How does a small protein grip a surface that is both strongly charged and greasy? This site on histidinol-phosphatase from Armatimonadota is crowded with arginines, with phenylalanine, methionine and tryptophan side chains among them. Covering the nonpolar groups is usually favorable, but taking water away from the charges has a cost that new interactions must repay.

The target sequence: MMTNRDMASALFNIATLLRDQGDNPYRVRAYFNGARSLMRRDSEPMAAPLRASEKALPHPKGVLGERVQKRLKELAETGQMPLLAELCEGLPPHIGALMQVPGVGPRTAQRLHDTLGIETPEQLMAAARAGRLQRVWGVGPKRQAQFAQLSLFDDAEIRMMAA

The starting design, an 83-residue minibinder: MSEEEREELLDAIFEFLLDASDDSRVFIIFNPDGRITLIASTDLGTDSEDLDFIYEPEDIDLVYDFVSESFGGYLDITFILDQ

Every structure and outcome here reflects a computational prediction of the interface, not a laboratory measurement.

At the start, the binder's first helix lies against the target's Phe12, Phe32, Arg36 and Met39, and the loop after it follows the target from Gly138 to Arg143. The binder's strands meet target Trp137, while its second helix reaches target Met39 and Arg41. Each variant makes two mutations in the template, meaning the best binder so far.

What do phenylalanine in place of Glu15 and tyrosine in place of Ser21 do to the strength of the complex?

Result: They are predicted to weaken it greatly. In the template, Glu15 on the first helix rests against target Phe12, and Ser21 in the following loop sits beside target Gly138. The variant cannot be placed reliably on the target, so crowding by the two new rings is only a guess.

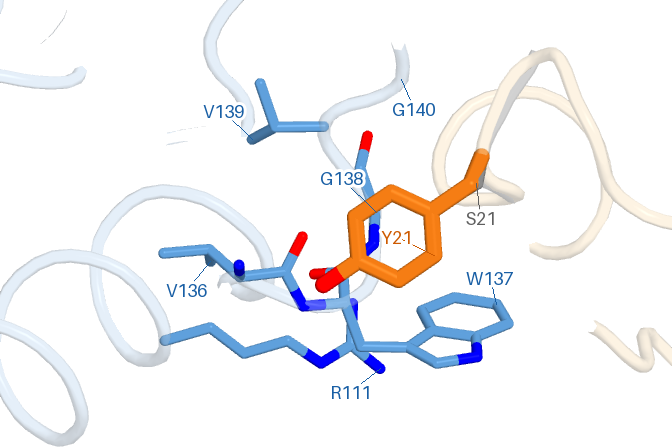
Tyrosine in place of Ser21, overlaid on the template's pose near target Trp137 and Gly138, with the old side chain gray, the new one orange and target residues blue. Dashes in these pictures mark polar contacts in a single prediction; only those that persist from model to model count as bonds in the text.

Do valine in place of Glu15 and isoleucine in place of Leu18 reduce binding to the target?

Result: Yes, predicted binding falls sharply. Both new residues touch target Phe12, and Ile18 reaches target Met39, where Leu18 had a backbone hydrogen bond to target Arg5. Binder Asp19 loses its salt bridge to target Arg111. Both replacements branch close to the backbone, which may suit the first helix poorly.

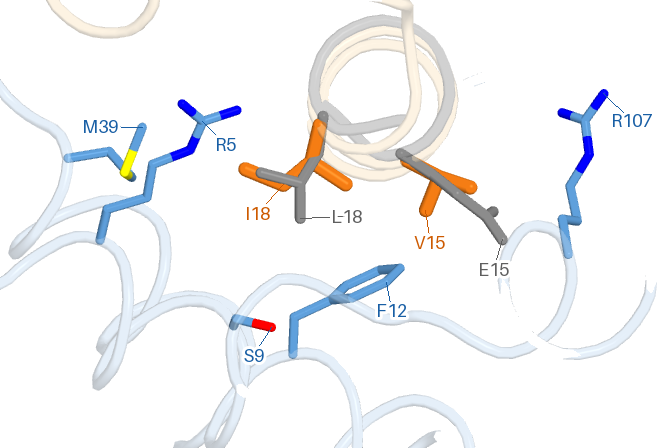
Valine in place of Glu15 and isoleucine in place of Leu18, with target Arg5, Phe12 and Met39.

If we introduce histidine in place of both Leu18 and Ser21, should we expect the binder to improve?

Result: No, expect a steep decline. The original residues contact target Arg5 and Gly138, but neither histidine finds a lasting partner. The binder shifts, and its Asp19 lets go of target Thr108 and Arg111, suggesting that the polar rings fit badly.

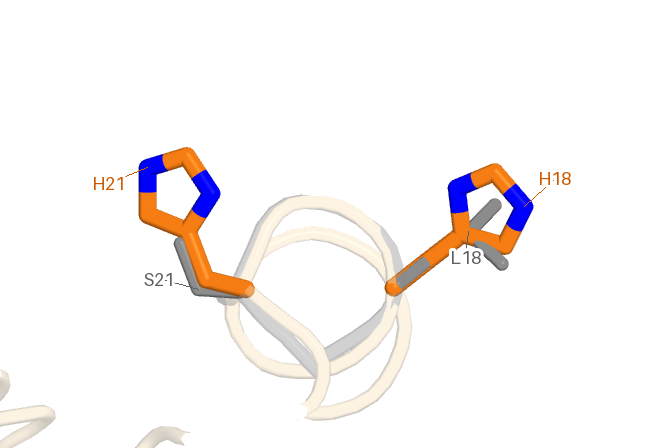
Histidine in place of Leu18 and Ser21, with the old binder overlaid on the new pose.

Do glutamine in place of Glu7 and leucine in place of Glu69 leave binding intact?

Result: No, they impair modelled binding. On the first helix, Gln7 trades salt bridges with target Arg29 and Arg36 for a hydrogen bond to the latter. On the second, Leu69 keeps the backbone hydrogen bond to target Arg41, though binder Ser68 loses its own. Removing acids beside so many arginines plausibly costs attraction.

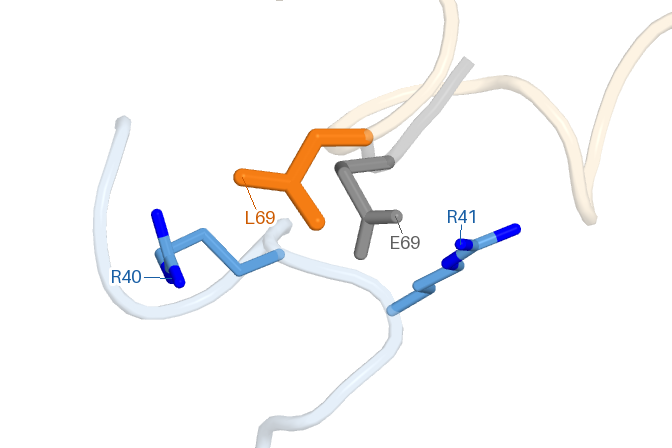
Leucine in place of Glu69, with target Arg40 and Arg41.

How does a variant with glutamine in place of Asp22 and tryptophan in place of Phe66 compare with the template?

Result: It probably underperforms by a wide margin. In the binder's loop, Asp22 hydrogen-bonds to the backbone of target Lys142 and Arg143, near the start of a helix, a classic seat for a carboxylate. Gln22 lies against target Arg5 instead. Trp66 preserves the second helix's contact with target Arg36, making the loop mutation the likelier culprit.

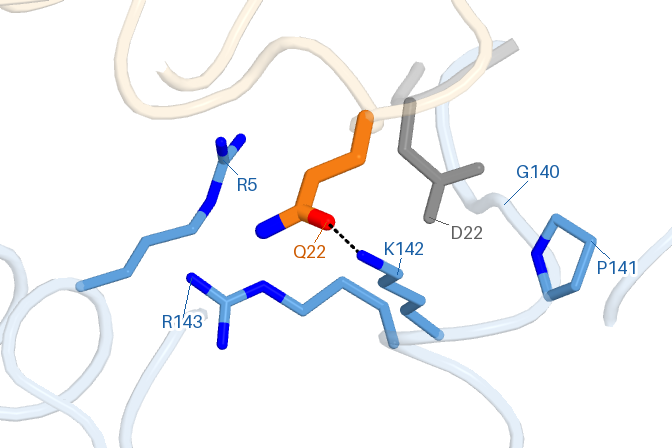
Glutamine in place of Asp22, with target Arg5, Lys142 and Arg143.

What do glutamine in place of Asp19 and tyrosine in place of Phe27 do to affinity?

Result: They reduce predicted affinity. From the first helix, Asp19 pairs with target Arg107 and Arg111 and hydrogen-bonds to target Thr108. Neutral Gln19 merely rests on target Gly105, and a new salt bridge from binder Glu49 to target Arg107 apparently cannot compensate. Position 27, on the first strand, makes no consistent target contact either way.

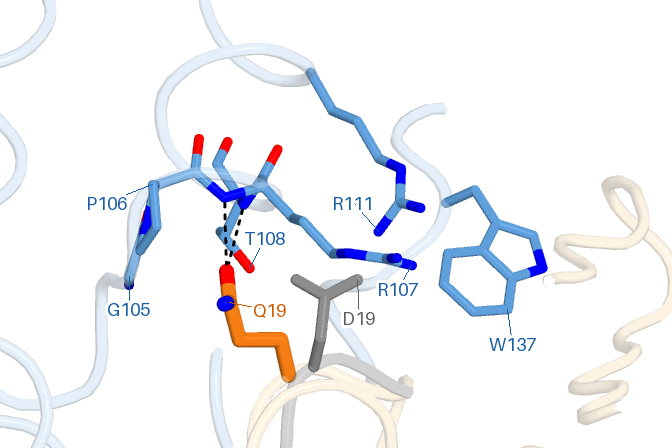
Glutamine in place of Asp19, with target Gly105, Arg107, Thr108 and Arg111.

What happens to the strength of the complex with aspartate in place of both Leu44 and Glu69?

Result: The modelled complex is much weaker. Loop residue Leu44 leans on target Arg135 and Val136, whereas Asp44 disengages. Asp69 retains the backbone bond to target Arg41, but binder Asp22 loses its bond to target Arg143. Negative charge seems a poor substitute for nonpolar contact here, even next to an arginine.

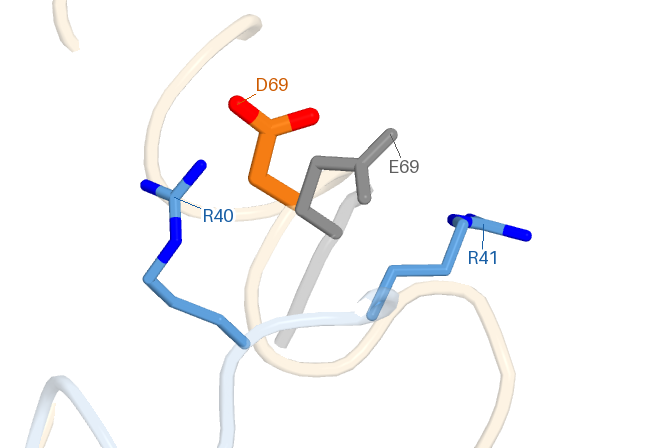
Aspartate in place of Glu69, with target Arg40 and Arg41.

Does isoleucine in place of both Leu10 and Leu44 reduce binding?

Result: Yes, a large reduction is predicted. On the first helix, Ile10 only grazes target Arg36, which Leu10 lies against. Ile44 keeps target Arg135 and exchanges Val136 for Trp137, while binder Ser68 loses its bond to target Arg41. Leucine and isoleucine are isomers, so shape is the probable issue.

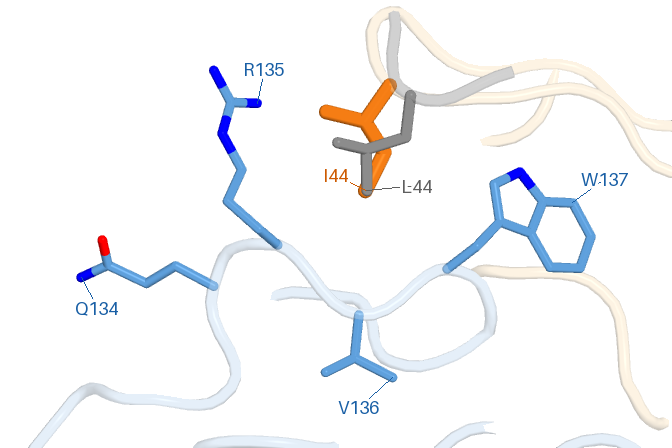
Isoleucine in place of Leu44, with target Arg135, Val136 and Trp137.

Should we expect an improvement from glutamate in place of Phe14 and tyrosine in place of Ala40?

Result: No, expect a major decline. Phe14 on the first helix nestles among target Phe12, Ala35, Arg36 and Met39, while Glu14 just brushes the methionine. On the second strand, Tyr40 loses alanine's contact with target Trp137, and the whole binder moves. A charge in a largely nonpolar pocket and a big ring in a small residue's place could both contribute.

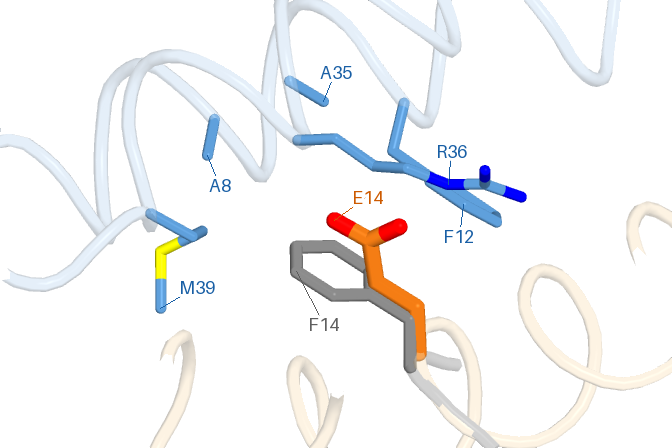
Glutamate in place of Phe14, with target Phe12, Ala35, Arg36 and Met39.

Does binding stay intact with asparagine in place of Asp22 and tyrosine in place of Leu44?

Result: No, it is predicted to suffer. Asn22 leaves the backbone of target Lys142 and Arg143 to hydrogen-bond with target Arg5. Tyr44 stays on target Arg135 and swaps Val136 for Gln134, as several other contacts rearrange. Asparagine is about the size of aspartate, which suggests that charge helps hold position 22 in its seat.

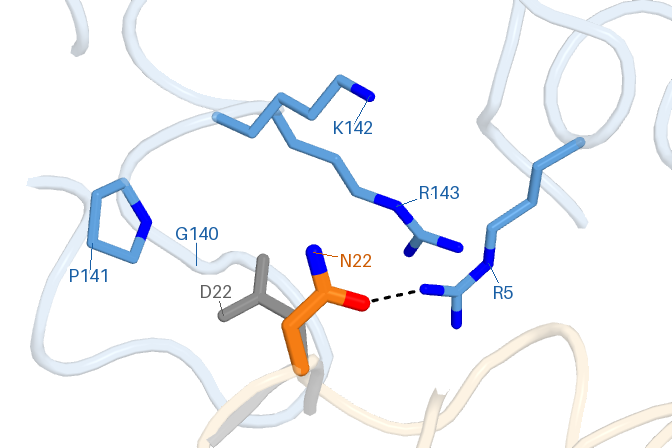
Asparagine in place of Asp22, with target Arg5, Lys142 and Arg143.

How do phenylalanine in place of Asp11 and asparagine in place of Gly45 fare against the template?

Result: The variant probably outperforms it, and becomes the new template. On the first helix, Asp11 touches target Phe32 and forms salt bridges with target Arg29 and Arg36. Phe11 gives up those bridges and spreads across target Phe12, Ala15, Thr16, Arg19 and Phe32. Binder Leu10 and Phe14 also gain contact with target Phe32, and loop residue Asn45 settles on target Trp137, which glycine scarcely reaches. Burying nonpolar surface may be worth more than the lost charge pairs, though neither mutation is tested alone.

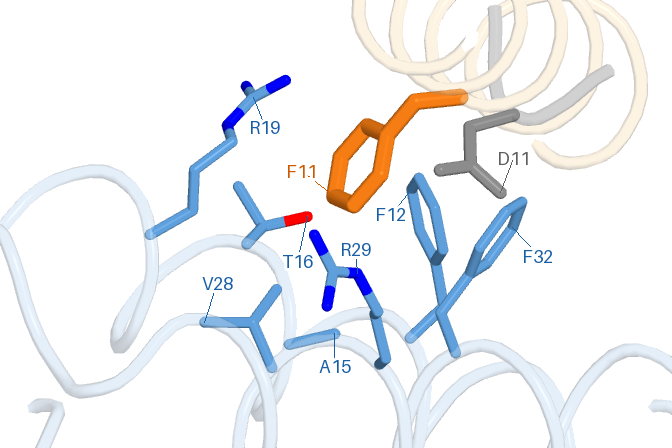
Phenylalanine in place of Asp11, with target Phe12, Ala15, Thr16, Arg19 and Phe32.

What do valine in place of Phe11 and histidine in place of Tyr74 do to the strength of the complex?

Result: They weaken it substantially in the prediction. Val11 reaches only Phe12 and Phe32 of the target patch, and binder Leu10 loses target Phe32. Loop residue His74 keeps tyrosine's contact with target Met39 and adds a hydrogen bond to its backbone. The smaller footprint at position 11 looks like the better explanation.

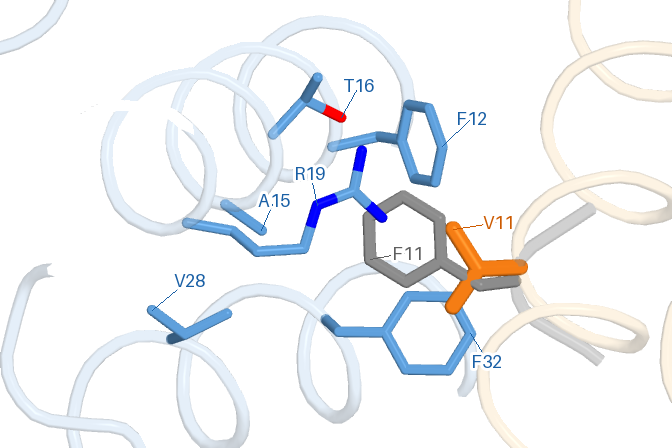
Valine in place of Phe11, with target Phe12, Thr16, Arg19 and Phe32.

Do lysine in place of Asp19 and aspartate in place of Glu69 reduce binding?

Result: Yes, computed binding drops steeply. Where Asp19 hydrogen-bonds to target Thr108, Lys19 brings a positive charge close to target Arg111. Asp69 keeps a salt bridge to target Arg40 and adds one to Arg36, but loses the backbone bond to target Arg41. Repulsion may also unsettle the nearby binder loop, which loses contacts with target Gly138 and Lys142.

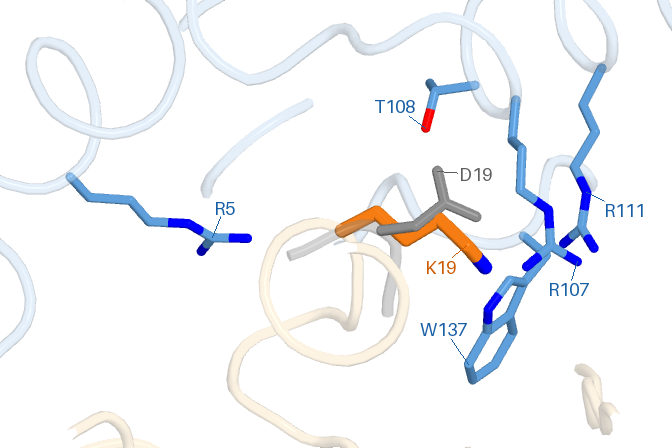
Lysine in place of Asp19, with target Arg107, Thr108 and Arg111.

Would isoleucine in place of Leu10 and serine in place of Thr42 improve the binder?

Result: No, expect a decline. Position 10 still meets target Phe32, and loop position 42 still only skims target Trp137. The contacts do not explain the loss.

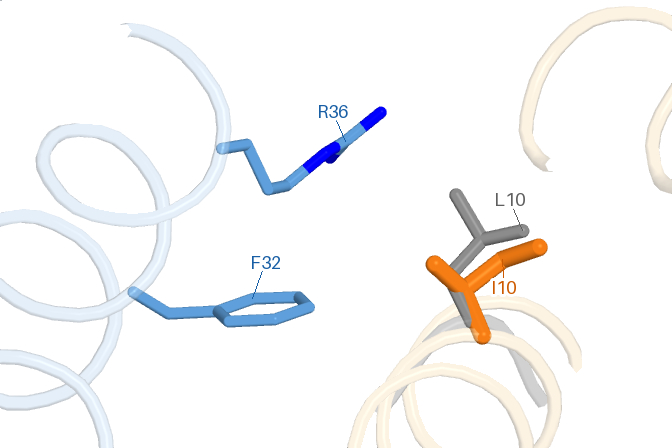
Isoleucine in place of Leu10, with target Phe32 and Arg36.

Do alanine in place of Ser21 and glutamate in place of Pro57 leave binding intact?

Result: Yes, predicted binding is essentially untouched, and the template stays as it is. Ala21 remains against target Gly138 but lacks serine's contact with target Trp137 and hydrogen bond to the Gly140 backbone. Position 57, on the second helix, engages the target in neither form. The serine hydroxyl appears dispensable, although contacts gained and lost elsewhere may mask its contribution.

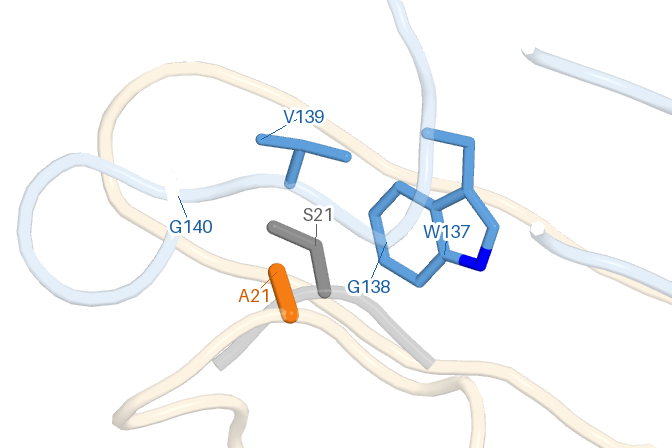
Alanine in place of Ser21, with target Trp137, Gly138 and Gly140.

How does the binder compare with the template when it has asparagine in place of Phe14 and tyrosine in place of Glu69?

Result: It probably falls far short. The mutations remove the ring lying among target Phe12, Phe32 and Met39, along with the acid paired with target Arg40. Either loss could matter, but no dependable arrangement of the complex emerges to show what the new residues do.

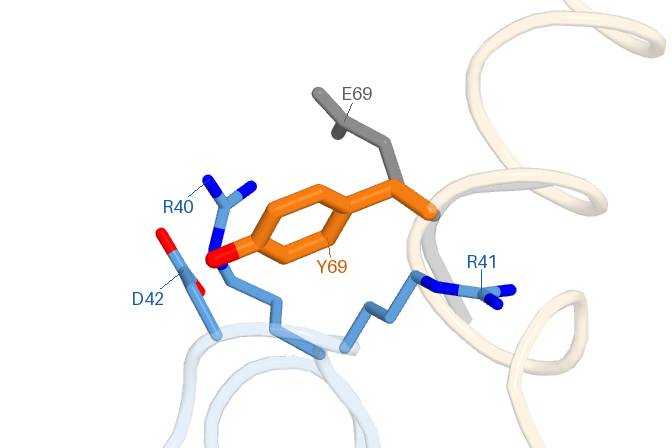
Tyrosine in place of Glu69, overlaid on the template's pose near target Arg40, Arg41 and Asp42.

What do proline in place of Ser21 and aspartate in place of Ser70 do to affinity?

Result: They raise predicted affinity, and both join the template. Pro21 loses the hydrogen bond to target Gly140 but stays against target Trp137 and Gly138. On the second helix, Ser70 hardly reaches target Met39, whereas Asp70 forms a salt bridge with target Arg36. Proline may stiffen the loop, and aspartate may satisfy an arginine that lost its earlier partners, binder Glu7 and Asp11. Their shares of the gain cannot be separated.

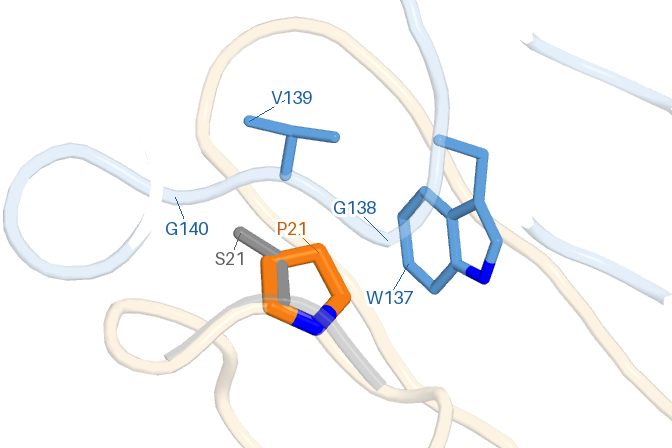
Proline in place of Ser21, with target Trp137, Gly138 and Gly140.

What do asparagine in place of Glu15 and tyrosine in place of Glu49 do to the strength of the complex?

Result: They are expected to weaken it severely. In the template, Glu15 and the third strand's Glu49 both form salt bridges with target Arg107, and Glu15 also touches target Phe12. The variant has no trustworthy bound position, so blaming the lost charges remains an inference.

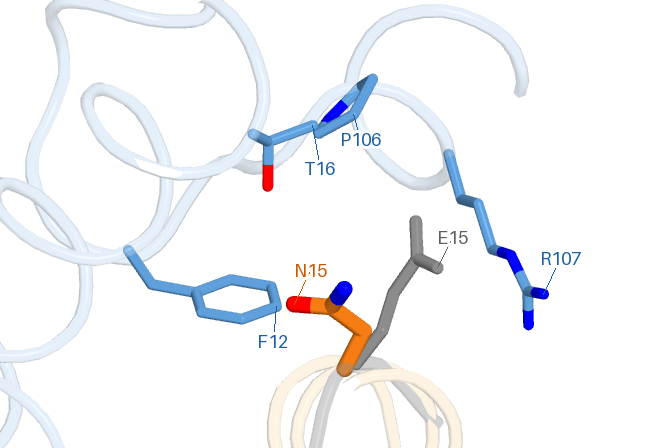
Asparagine in place of Glu15, overlaid on the template's pose near target Phe12 and Arg107.

The best design overall carries Phe11, Pro21, Asn45 and Asp70. Its interface is modelled with confidence, and it is predicted to be far better than the start.

Its sequence: MSEEEREELLFAIFEFLLDAPDDSRVFIIFNPDGRITLIASTDLNTDSEDLDFIYEPEDIDLVYDFVSEDFGGYLDITFILDQ

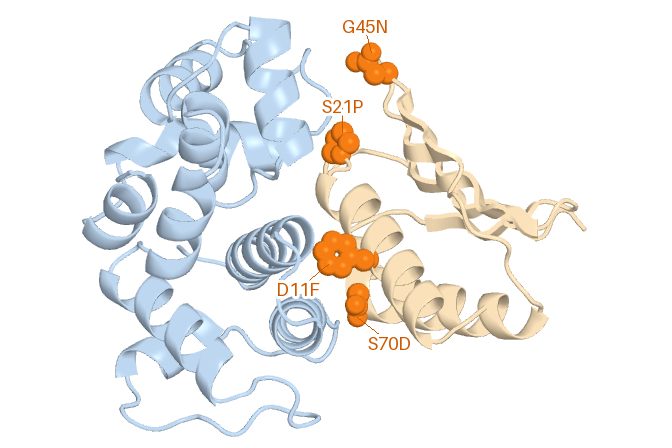
The final complex, with the target pale blue, the binder pale orange and side chains that differ from the start as orange spheres.

Because the mutations come in pairs, lessons about single positions are inferences. The predictions favor a nonpolar face on the binder's first helix, with aromatic rings at 11 and 14 and leucines at 10 and 18 covering target Phe12, Phe32 and Met39. Around it they favor well-placed binder acids: Glu15, Asp19 and Glu49 near target Arg107 and Arg111, Asp22 on the backbone of target Lys142 and Arg143, Glu69 at target Arg40, and Asp70 at target Arg36. Beside target Trp137, they favor compact binder residues such as Pro21, Ala40 and Asn45, with leucine retained at 44.

They argue against shrinking the binder's rings at 11 and 14, swapping its interface leucines for isoleucine, putting aromatic bulk at 21 or 40, neutralizing Asp19 or Asp22, and placing a positive charge at 19. Despite all its arginines, this target appears to want nonpolar side chains over its nonpolar patch, and acids where they can reach a specific partner.